# An antibody Fv against the loops of a Yx(FWY)xxD lipoprotein

A surface rich in glycine and alanine poses an awkward chemical problem: it offers few large side chains to grip, and much of what it exposes is peptide backbone. Such was the site on this target, a lipoprotein with a Yx(FWY)xxD motif from Actinomycetota, where loops and a little helix carried scattered aromatic and charged groups.

Target sequence, possibly a single domain: MGTATGEYGTYLTADDGKAVYLWEGDHSGTSACSGACAGAWPPVLTDGAPHAGSGVATGQLGTVKRSDGTTQVTYAGHPLYYYAGDGSAGSTNGEGSKGFGAAWWLVAPGGTAVMEKDESPSPTDSSSSDDGGY

Starting Fv: VH: DVQLQESGPSLVKPSQTLSLTCSVTGDSITKEEWSWIRKFPGNRLEYMGFVSSSGRTYYNPSLKSRISITRDTSKNQYYLDLNSVTTEDTATYYCANTPVDYWGQGTLVTVSA VL: DIVLTQSPATLSVTPGNSVSLSCRASQSIKNNLHWYQQKSHESPRLLIKYASMLQSGIPSRFSGSGSGTDFTLSINSVETEDFGMYFCQQERDEIQTFGGGTKLEIK

The predicted pose of the binder on its target:
């Protein structure tokens, strides 16, 4: 796992330099994106302990078991995904997508979502007047 | 290989409910997200809504109070109910997966008195 | 809602010539734009995902380009089997939408 810098800040990448995303449809750290969702947003899979590169907090890395028995990398409890529309390193075309009913965000090294409209590090609206929750 | 087949009436009277069934073979409907799409005369396509693998639904706001998408996992089928139809609902109705890659054959439903 | 506007509505072409079909989004959808072909009496067929990703089994004469709001489907050397309707679709938003279509017909 590494990092890169895009137009909205620093974000996590997989070892091949491709951007990785969290999904707001994943509740309580479960990996809920399956089937056609996983075709559009392939999970970042691992056979063992994930490795932190420069700028990545090793203590935030983890894993979750998917329903098909594969093991997915997590960061700060968020299951990580690629975006099938990202053809190469440097592409971040998945940022801000709402495909499959919930938002997809790049992940900051601190473990929060990188939001394209807001430089605030909060992935929630708890610091605003809205109490809509997650 | 996944296959989808629409079934239901070809003629519905105004103010009635249009009800269609999509039968899915080759995969479990609980593992995928499934949608309804319609094609109007004049070739305009409208995405109507979908049901997620967890059973959550999303509906096009233009249809919000009239549409219901449900499923029966024991029959591997999902359903469209469109209430209070008018002649404007005459269209070919397709079931499809999400993202849309596999389409059923389509079924023409005419709304006429 | 994200509106997709396709132009032209109808495009007449002699087989062997090349054409380009336009799709414009009302707001940025980055590369989340897919192209479908629908021939008479058939279900739509996916041609291109994510603006430029040609699908398996689709002839290489088809190609896609664009990002943000402006997208193009190109067909080099149109063949008689290519006549029909072409639709663009976005899946970036919670509610997917289609363009109005372009009819490709023989000149």
């Amino acid at each position: 796992m590494g990092t890169a810098t895009g137009e909205y800040g620093t974000y996590l990448t997989a070892d091949d330099g491709k951007a990785v995303y969290l999904w707001e449809g994943d509740h309580s750290g479960t990996s809920a994106c399956s089937g056609a969702c996983a075709g559009a947003w392939p999970p970042v899979l691992t056979d063992g302990a994930p490795h932190a590169g420069s700028g990545v907090a090793t203590g935030q890395l983890g894993t979750v078991k998917r329903s098909d028995g594969t093991t997915q990398v997590t960061y700060a409890g968020h299951p990580l995904y690629y975006y099938a529309g990202d053809g190469s390193a440097g592409s971040t075309n998945g940022e801000g997508s709402k495909g499959f009913g919930a938002a997809w965000w790049l992940v900051a090294p601190g473990g929060t979502a990188v939001m394209e409209k807001d430089e605030s590090p909060s992935p929630t609206d708890s610091s605003s007047s809205d109490d809509g929750g997650y | 290989d996944v296959q989808l087949q629409e079934s239901g009436p070809s003629l519905v009277k105004p103010s009635q409910t249009l009800s269609l069934t999509c039968s899915v073979t080759g995969d479990s409907i609980t593992k995928e997200e499934w949608s309804w799409i319609r094609k109007f005369p004049g070739n305009r396509l409208e995405y109507m809504g979908f049901v997620s693998s967890s059973g959550r639904t999303y509906y096009n706001p233009s249809l919000k109070s009239r549409i219901s998408i449900t499923r029966d996992t024991s029959k591997n089928q999902y359903y469209l109910d469109l209430n209070s139809v008018t002649t404007e609902d005459t269209a070919t109705y397709y079931c499809a997966n999400t993202p849309v890659d596999y389409w059923g054959q389509g079924t023409l439903v005419t709304v006429s008195a | 809602d994200i509106v997709l506007t396709q132009s032209p509505a109808t495009l007449s072409v002699t087989p062997g010539n090349s054409v380009s079909l336009s799709c414009r989004a009302s707001q940025s959808i980055k590369n989340n734009l897919h192209w479908y072909q629908q021939k008479s009496h058939e279900s739509p067929r996916l041609l291109i995902k994510y603006a430029s990703m040609l699908q398996s089994g689709i002839p290489s004469r088809f190609s896609g380009s664009g990002s943000g709001t402006d997208f193009t489907l190109s067909i080099n050397s149109v063949e008689t089997e290519d006549f029909g309707m072409y639709f663009c679709q976005q899946e970036r938003d919670e509610i997917q939408t289609f363009g109005g279509g372009t009819k490709l017909e023989i000149k």

HC and LC denote the antibody's heavy and light chains, each numbered sequentially. All structures and binding outcomes here were computed, and none was measured. Each round mutated the incumbent, the best design up to that point, and was judged against it.

## The light-chain loops

Round 1 introduced LC p.Arg92Phe in CDR-L3, which was predicted to bind more tightly and became the incumbent. Arginine had formed a salt bridge with target Glu116 and a hydrogen bond to the Glu95 backbone. Phenylalanine gave these up, but kept the packing on target Gly96 and Ser97 and the backbone bond to Lys98, and added hydrogen bonds through its own backbone to Ser97 and Gly99. LC Lys30 took over the bond to Glu95. A flat ring may have seated the two backbones together more closely.

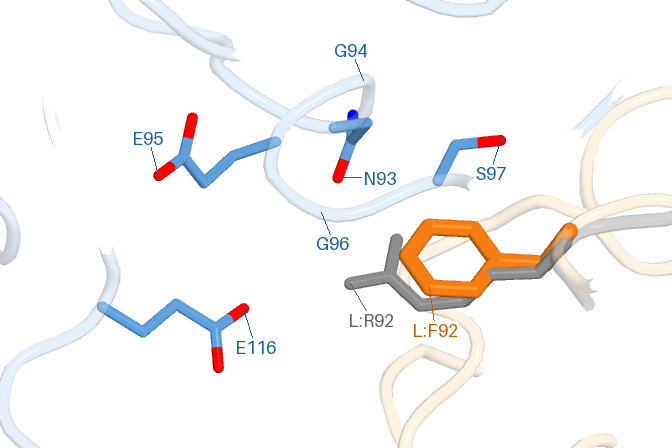
LC p.Arg92Phe beside target Gly96, Ser97 and Glu116, with the old side chain gray, the new one orange and target residues blue. These views use one predicted model apiece and draw its polar contacts as dashes; the description keeps to bonds found in a majority of the models.

Round 2, HC p.Glu33Ile / LC p.Tyr50Leu, gave a far poorer predicted binder. In CDR-H1, isoleucine packed against target Phe100, which glutamate had only grazed. In CDR-L2, tyrosine had covered target Tyr83, Ala84 and Gly85, whereas leucine reached only Ala84, and LC Met53 lost Gly85 too. LC Lys30 gained a hydrogen bond to target Tyr8. The reduced coverage was a plausible cause, though the pairing left this open.

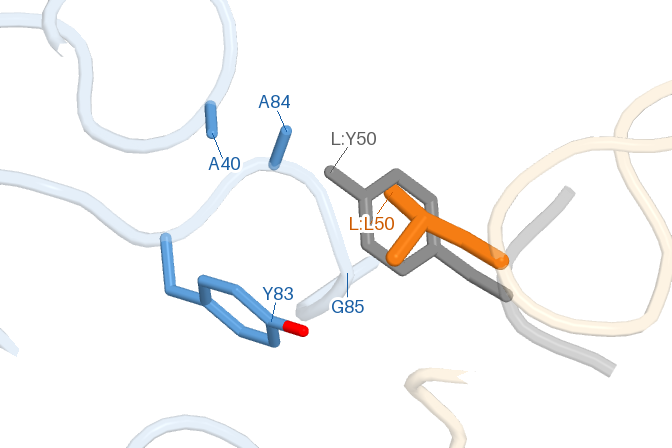
LC p.Tyr50Leu near target Tyr83, Ala84 and Gly85.

In round 3, LC p.Lys30Ser / p.Tyr50His was far inferior by the score. The complex could not be modelled reliably, so the new contacts were unknown. Serine in CDR-L1 removed the charge that had paired with target Glu116, while histidine put a smaller, more polar ring at LC position 50. Either could have contributed.

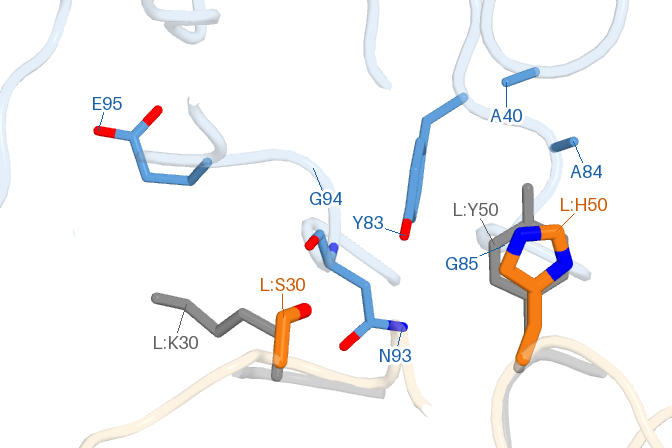
LC p.Lys30Ser / p.Tyr50His laid onto the incumbent's pose, near target Tyr83, Ala84, Gly85, Asn93 and Glu95.

Round 4 tested LC p.Tyr50Gly alone, and it was predicted to bind much more weakly. No dependable binding arrangement emerged. Glycine had no side chain to lay across target Tyr83, Ala84 and Gly85, suggesting that this packing helped hold the Fv in place.

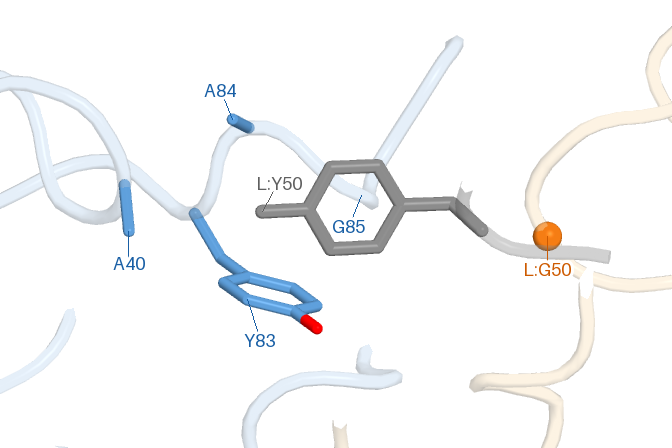
LC p.Tyr50Gly near target Tyr83, Ala84 and Gly85.

LC p.Asn32Leu / p.Glu94Tyr, in round 5, made a much poorer predicted binder. Leucine in CDR-L1 replaced a hydrogen bond to target Tyr83 with packing on Tyr83 and Ser97, and LC Asn31 bonded to Tyr83 instead. Tyrosine in CDR-L3 extended the contact with target Lys98 to Gly101 and Ala102, but LC Phe92 lost its bond to Ser97. The added bulk may have disturbed the polar fit, though neither mutation was isolated.

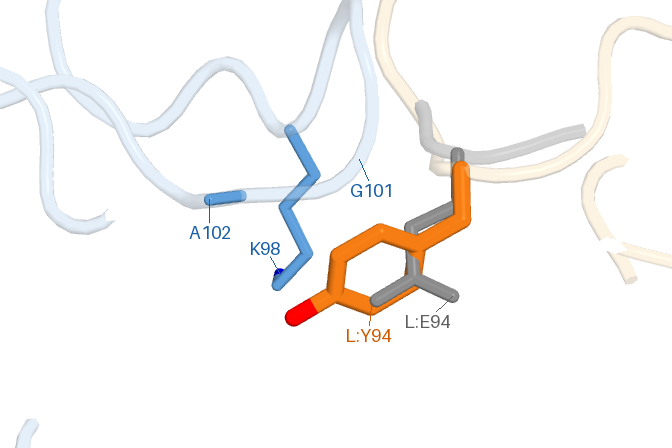
LC p.Glu94Tyr beside target Lys98, Gly101 and Ala102.

With LC p.Tyr50Ser in round 6, the design was far inferior by the score. Serine made only glancing contact with target Tyr83 and Gly85. A hydroxyl on a short side chain apparently could not replace the broad face of the ring.

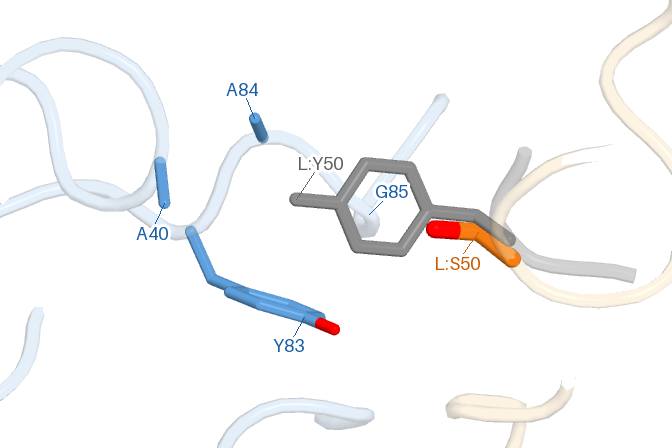
LC p.Tyr50Ser near target Tyr83, Ala84 and Gly85.

## The target helix and the Phe100 loop

Round 7 combined HC p.Ser53Pro / p.Pro99Asn, yielding a better predicted binder and a new incumbent. Proline in CDR-H2 merely brushed target Ser34, as serine had. Asparagine in CDR-H3 kept the packing on target Ala36 and added a hydrogen bond to its backbone; unlike proline, it can donate such bonds. HC Lys31 gained a backbone bond to target Gly35, while HC Glu32 packed on Gly35 and bonded to the Ala36 backbone. This network probably helped, but credit belonged to the pair.

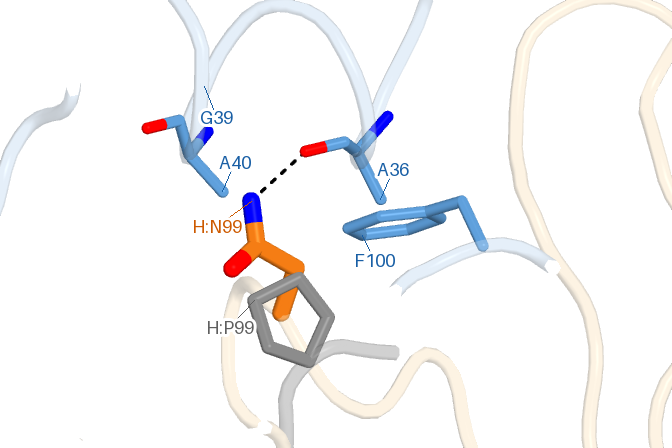
HC p.Pro99Asn beside target Ala36, Gly39, Ala40 and Phe100.

Round 8, LC p.Asp93Ser, was about level by the score and was not retained. Both residues sat at the fringe of target Lys98 and Gly99, so the CDR-L3 charge seemed to matter little. Elsewhere, HC Glu33 gained a bond to the target Ala36 backbone and LC Asn31 lost its packing on Gly85.

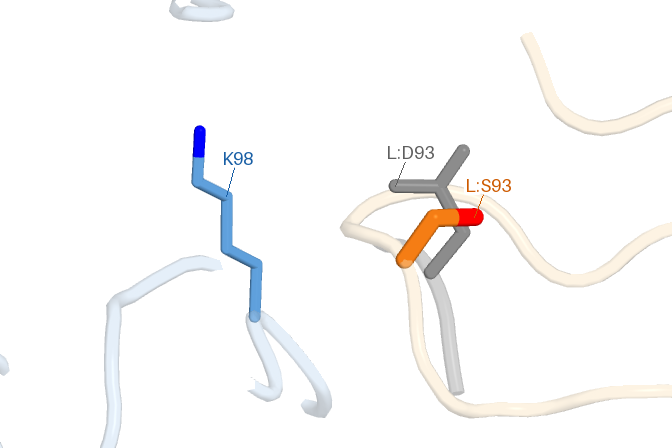
LC p.Asp93Ser near target Lys98.

The round 9 design, HC p.Tyr58Leu / p.Val100Leu, was predicted to bind more tightly and took over as incumbent. The mutated residues' own contacts did not explain this: Leu58 in CDR-H2 largely withdrew from target Gly101, and HC position 100 in CDR-H3 had no persistent contact before or after. The benefit may have been indirect. HC Arg56 gained a hydrogen bond to the target Phe100 backbone, HC Pro53 settled against Ser34, and LC Glu94 shifted from Lys98 to Gly101, although HC Lys31 lost its bond to Gly35.

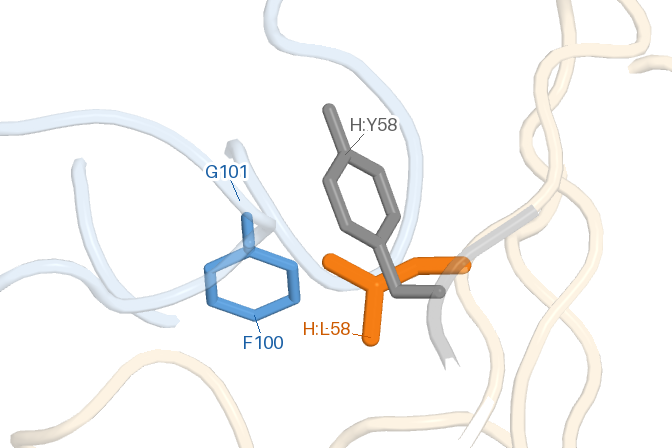
HC p.Tyr58Leu beside target Phe100 and Gly101.

In round 10, HC p.Thr98Arg / p.Asn99Gly proved inferior by the score. Arginine kept threonine's packing on target Phe100 and also reached Ala36. Glycine, however, lost the hydrogen bond to Ala36 and most of the contact, and HC Glu32 let go of Gly35 and Ala36. Extra packing seemingly did not repay the lost bonds, though the two mutations could not be separated.

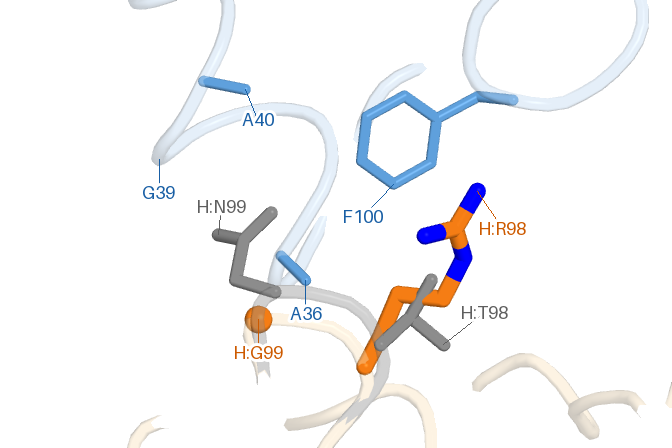
HC p.Thr98Arg / p.Asn99Gly near target Ala36, Gly39, Ala40 and Phe100.

Round 11 brought HC p.Glu32Ile in CDR-H1, which was predicted to bind more weakly. Isoleucine still lay against target Gly35 but lost both the packing and the backbone bond at Ala36. HC Asn99 also lost its bond there, and HC Pro53 left Ser34. A new bond from HC Glu33 to Ala36 was evidently not enough. Glu32 appeared to support its neighbours as well as make its own contacts.

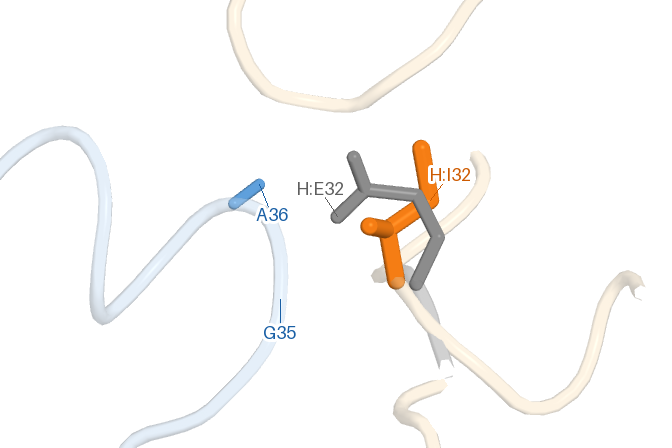
HC p.Glu32Ile beside target Gly35 and Ala36.

## Around target Asn93, Glu116 and Tyr83

Round 12, HC p.Pro53Tyr / LC p.Phe92Arg, produced a far poorer predicted binder. Tyrosine kept target Ser34 and added packing and a backbone bond at Ala32. The restored arginine recovered the Glu116 salt bridge and bonded to the target Asn93 and Glu95 backbones, but lost the Gly96 packing and the bonds to Ser97 and Gly99. HC Arg56 and LC Lys30 also lost their bonds to target Phe100 and Glu95, respectively. The result agreed with round 1, although the tyrosine may have shared responsibility.

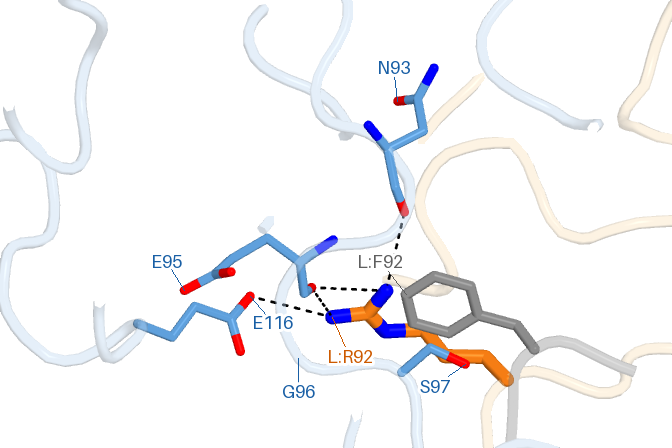
LC p.Phe92Arg near target Asn93, Glu95, Gly96, Ser97 and Glu116.

LC p.Lys30His in round 13 left predicted binding essentially unchanged, and the incumbent stayed. Histidine gave up the salt bridge to target Glu116 and the bond to Glu95, but packed on Asn93 and Glu95 and bonded to the Asn93 backbone. LC Asn31 gained a bond to target Tyr83, while LC Glu94 left Gly101. The salt bridge therefore seemed replaceable.

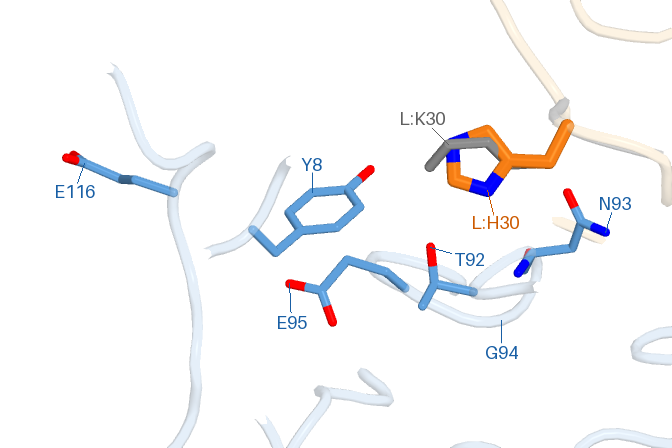
LC p.Lys30His near target Asn93, Glu95 and Glu116.

In round 14, LC p.Tyr50Asn was predicted to bind far more weakly. Its placement on the target was too uncertain to describe. Like glycine and serine, a small amide presumably lacked the area to cover target Tyr83, Ala84 and Gly85.

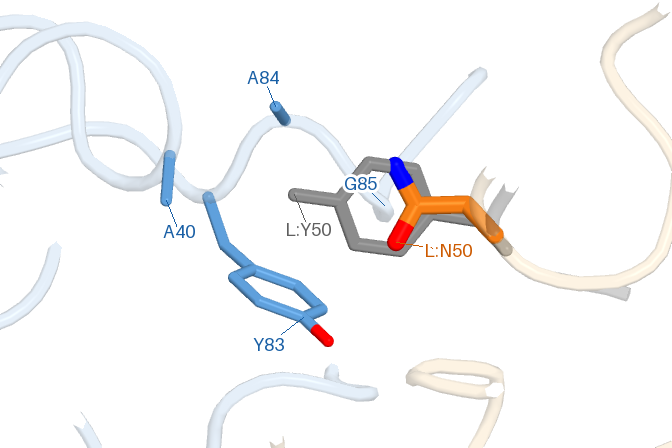
LC p.Tyr50Asn laid onto the incumbent's pose, near target Tyr83, Ala84 and Gly85.

Round 15, LC p.Lys30Tyr / p.Glu94Gln, was far inferior by the score. No trustworthy complex was obtained. Lys30 had engaged target Asn93, Glu95 and Glu116, and Glu94 had rested on Gly101. Since histidine had been tolerated, losing the lysine charge alone was an unlikely explanation; tyrosine's bulk or the change at position 94 might have been responsible.

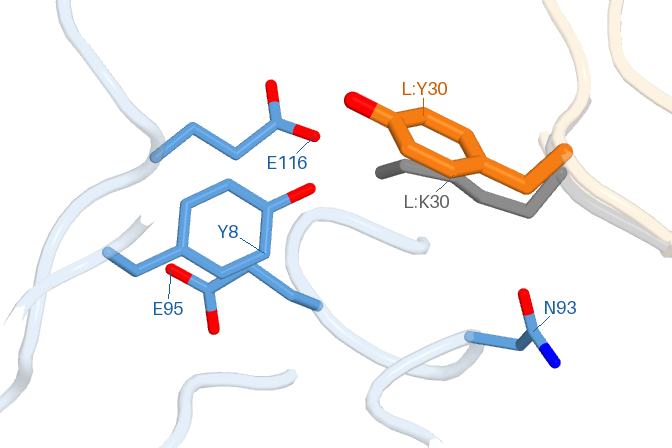
LC p.Lys30Tyr laid onto the incumbent's pose, near target Tyr8, Asn93, Glu95 and Glu116.

## The interface as a whole

The best design came from round 9 and carried HC p.Ser53Pro / p.Tyr58Leu / p.Pro99Asn / p.Val100Leu / LC p.Arg92Phe. It was a far better predicted binder than the starting Fv, with a confidently modelled interface.

Final Fv: VH: DVQLQESGPSLVKPSQTLSLTCSVTGDSITKEEWSWIRKFPGNRLEYMGFVSPSGRTLYNPSLKSRISITRDTSKNQYYLDLNSVTTEDTATYYCANTNLDYWGQGTLVTVSA VL: DIVLTQSPATLSVTPGNSVSLSCRASQSIKNNLHWYQQKSHESPRLLIKYASMLQSGIPSRFSGSGSGTDFTLSINSVETEDFGMYFCQQEFDEIQTFGGGTKLEIK

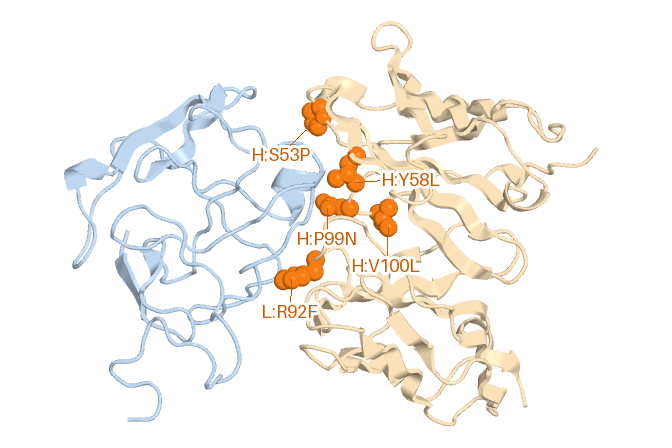
The final complex, with the target pale blue, the Fv pale orange and side chains that differ from the start shown as orange spheres.

The predictions favored broad aromatic rings against the target's small loop residues: LC Tyr50 over Tyr83, Ala84 and Gly85, and LC Phe92 over Gly96 and Ser97. At target Gly35 and Ala36 they favored polar partners for the backbone, supplied by HC Glu32 and Asn99. HC Glu33, Phe50 and Thr98 surrounded target Phe100, with HC Arg56 bonding to its backbone. LC Asn31 and Asn32 added hydrogen bonds to target Gly85 and Tyr83, while LC position 30 accepted lysine or histidine and position 93 aspartate or serine.

Above all, the predictions argued against shrinking LC Tyr50. They also disfavored replacing HC Glu32 with a greasy side chain, giving up LC Phe92 for a salt bridge, and combinations that added packing at the cost of backbone hydrogen bonds.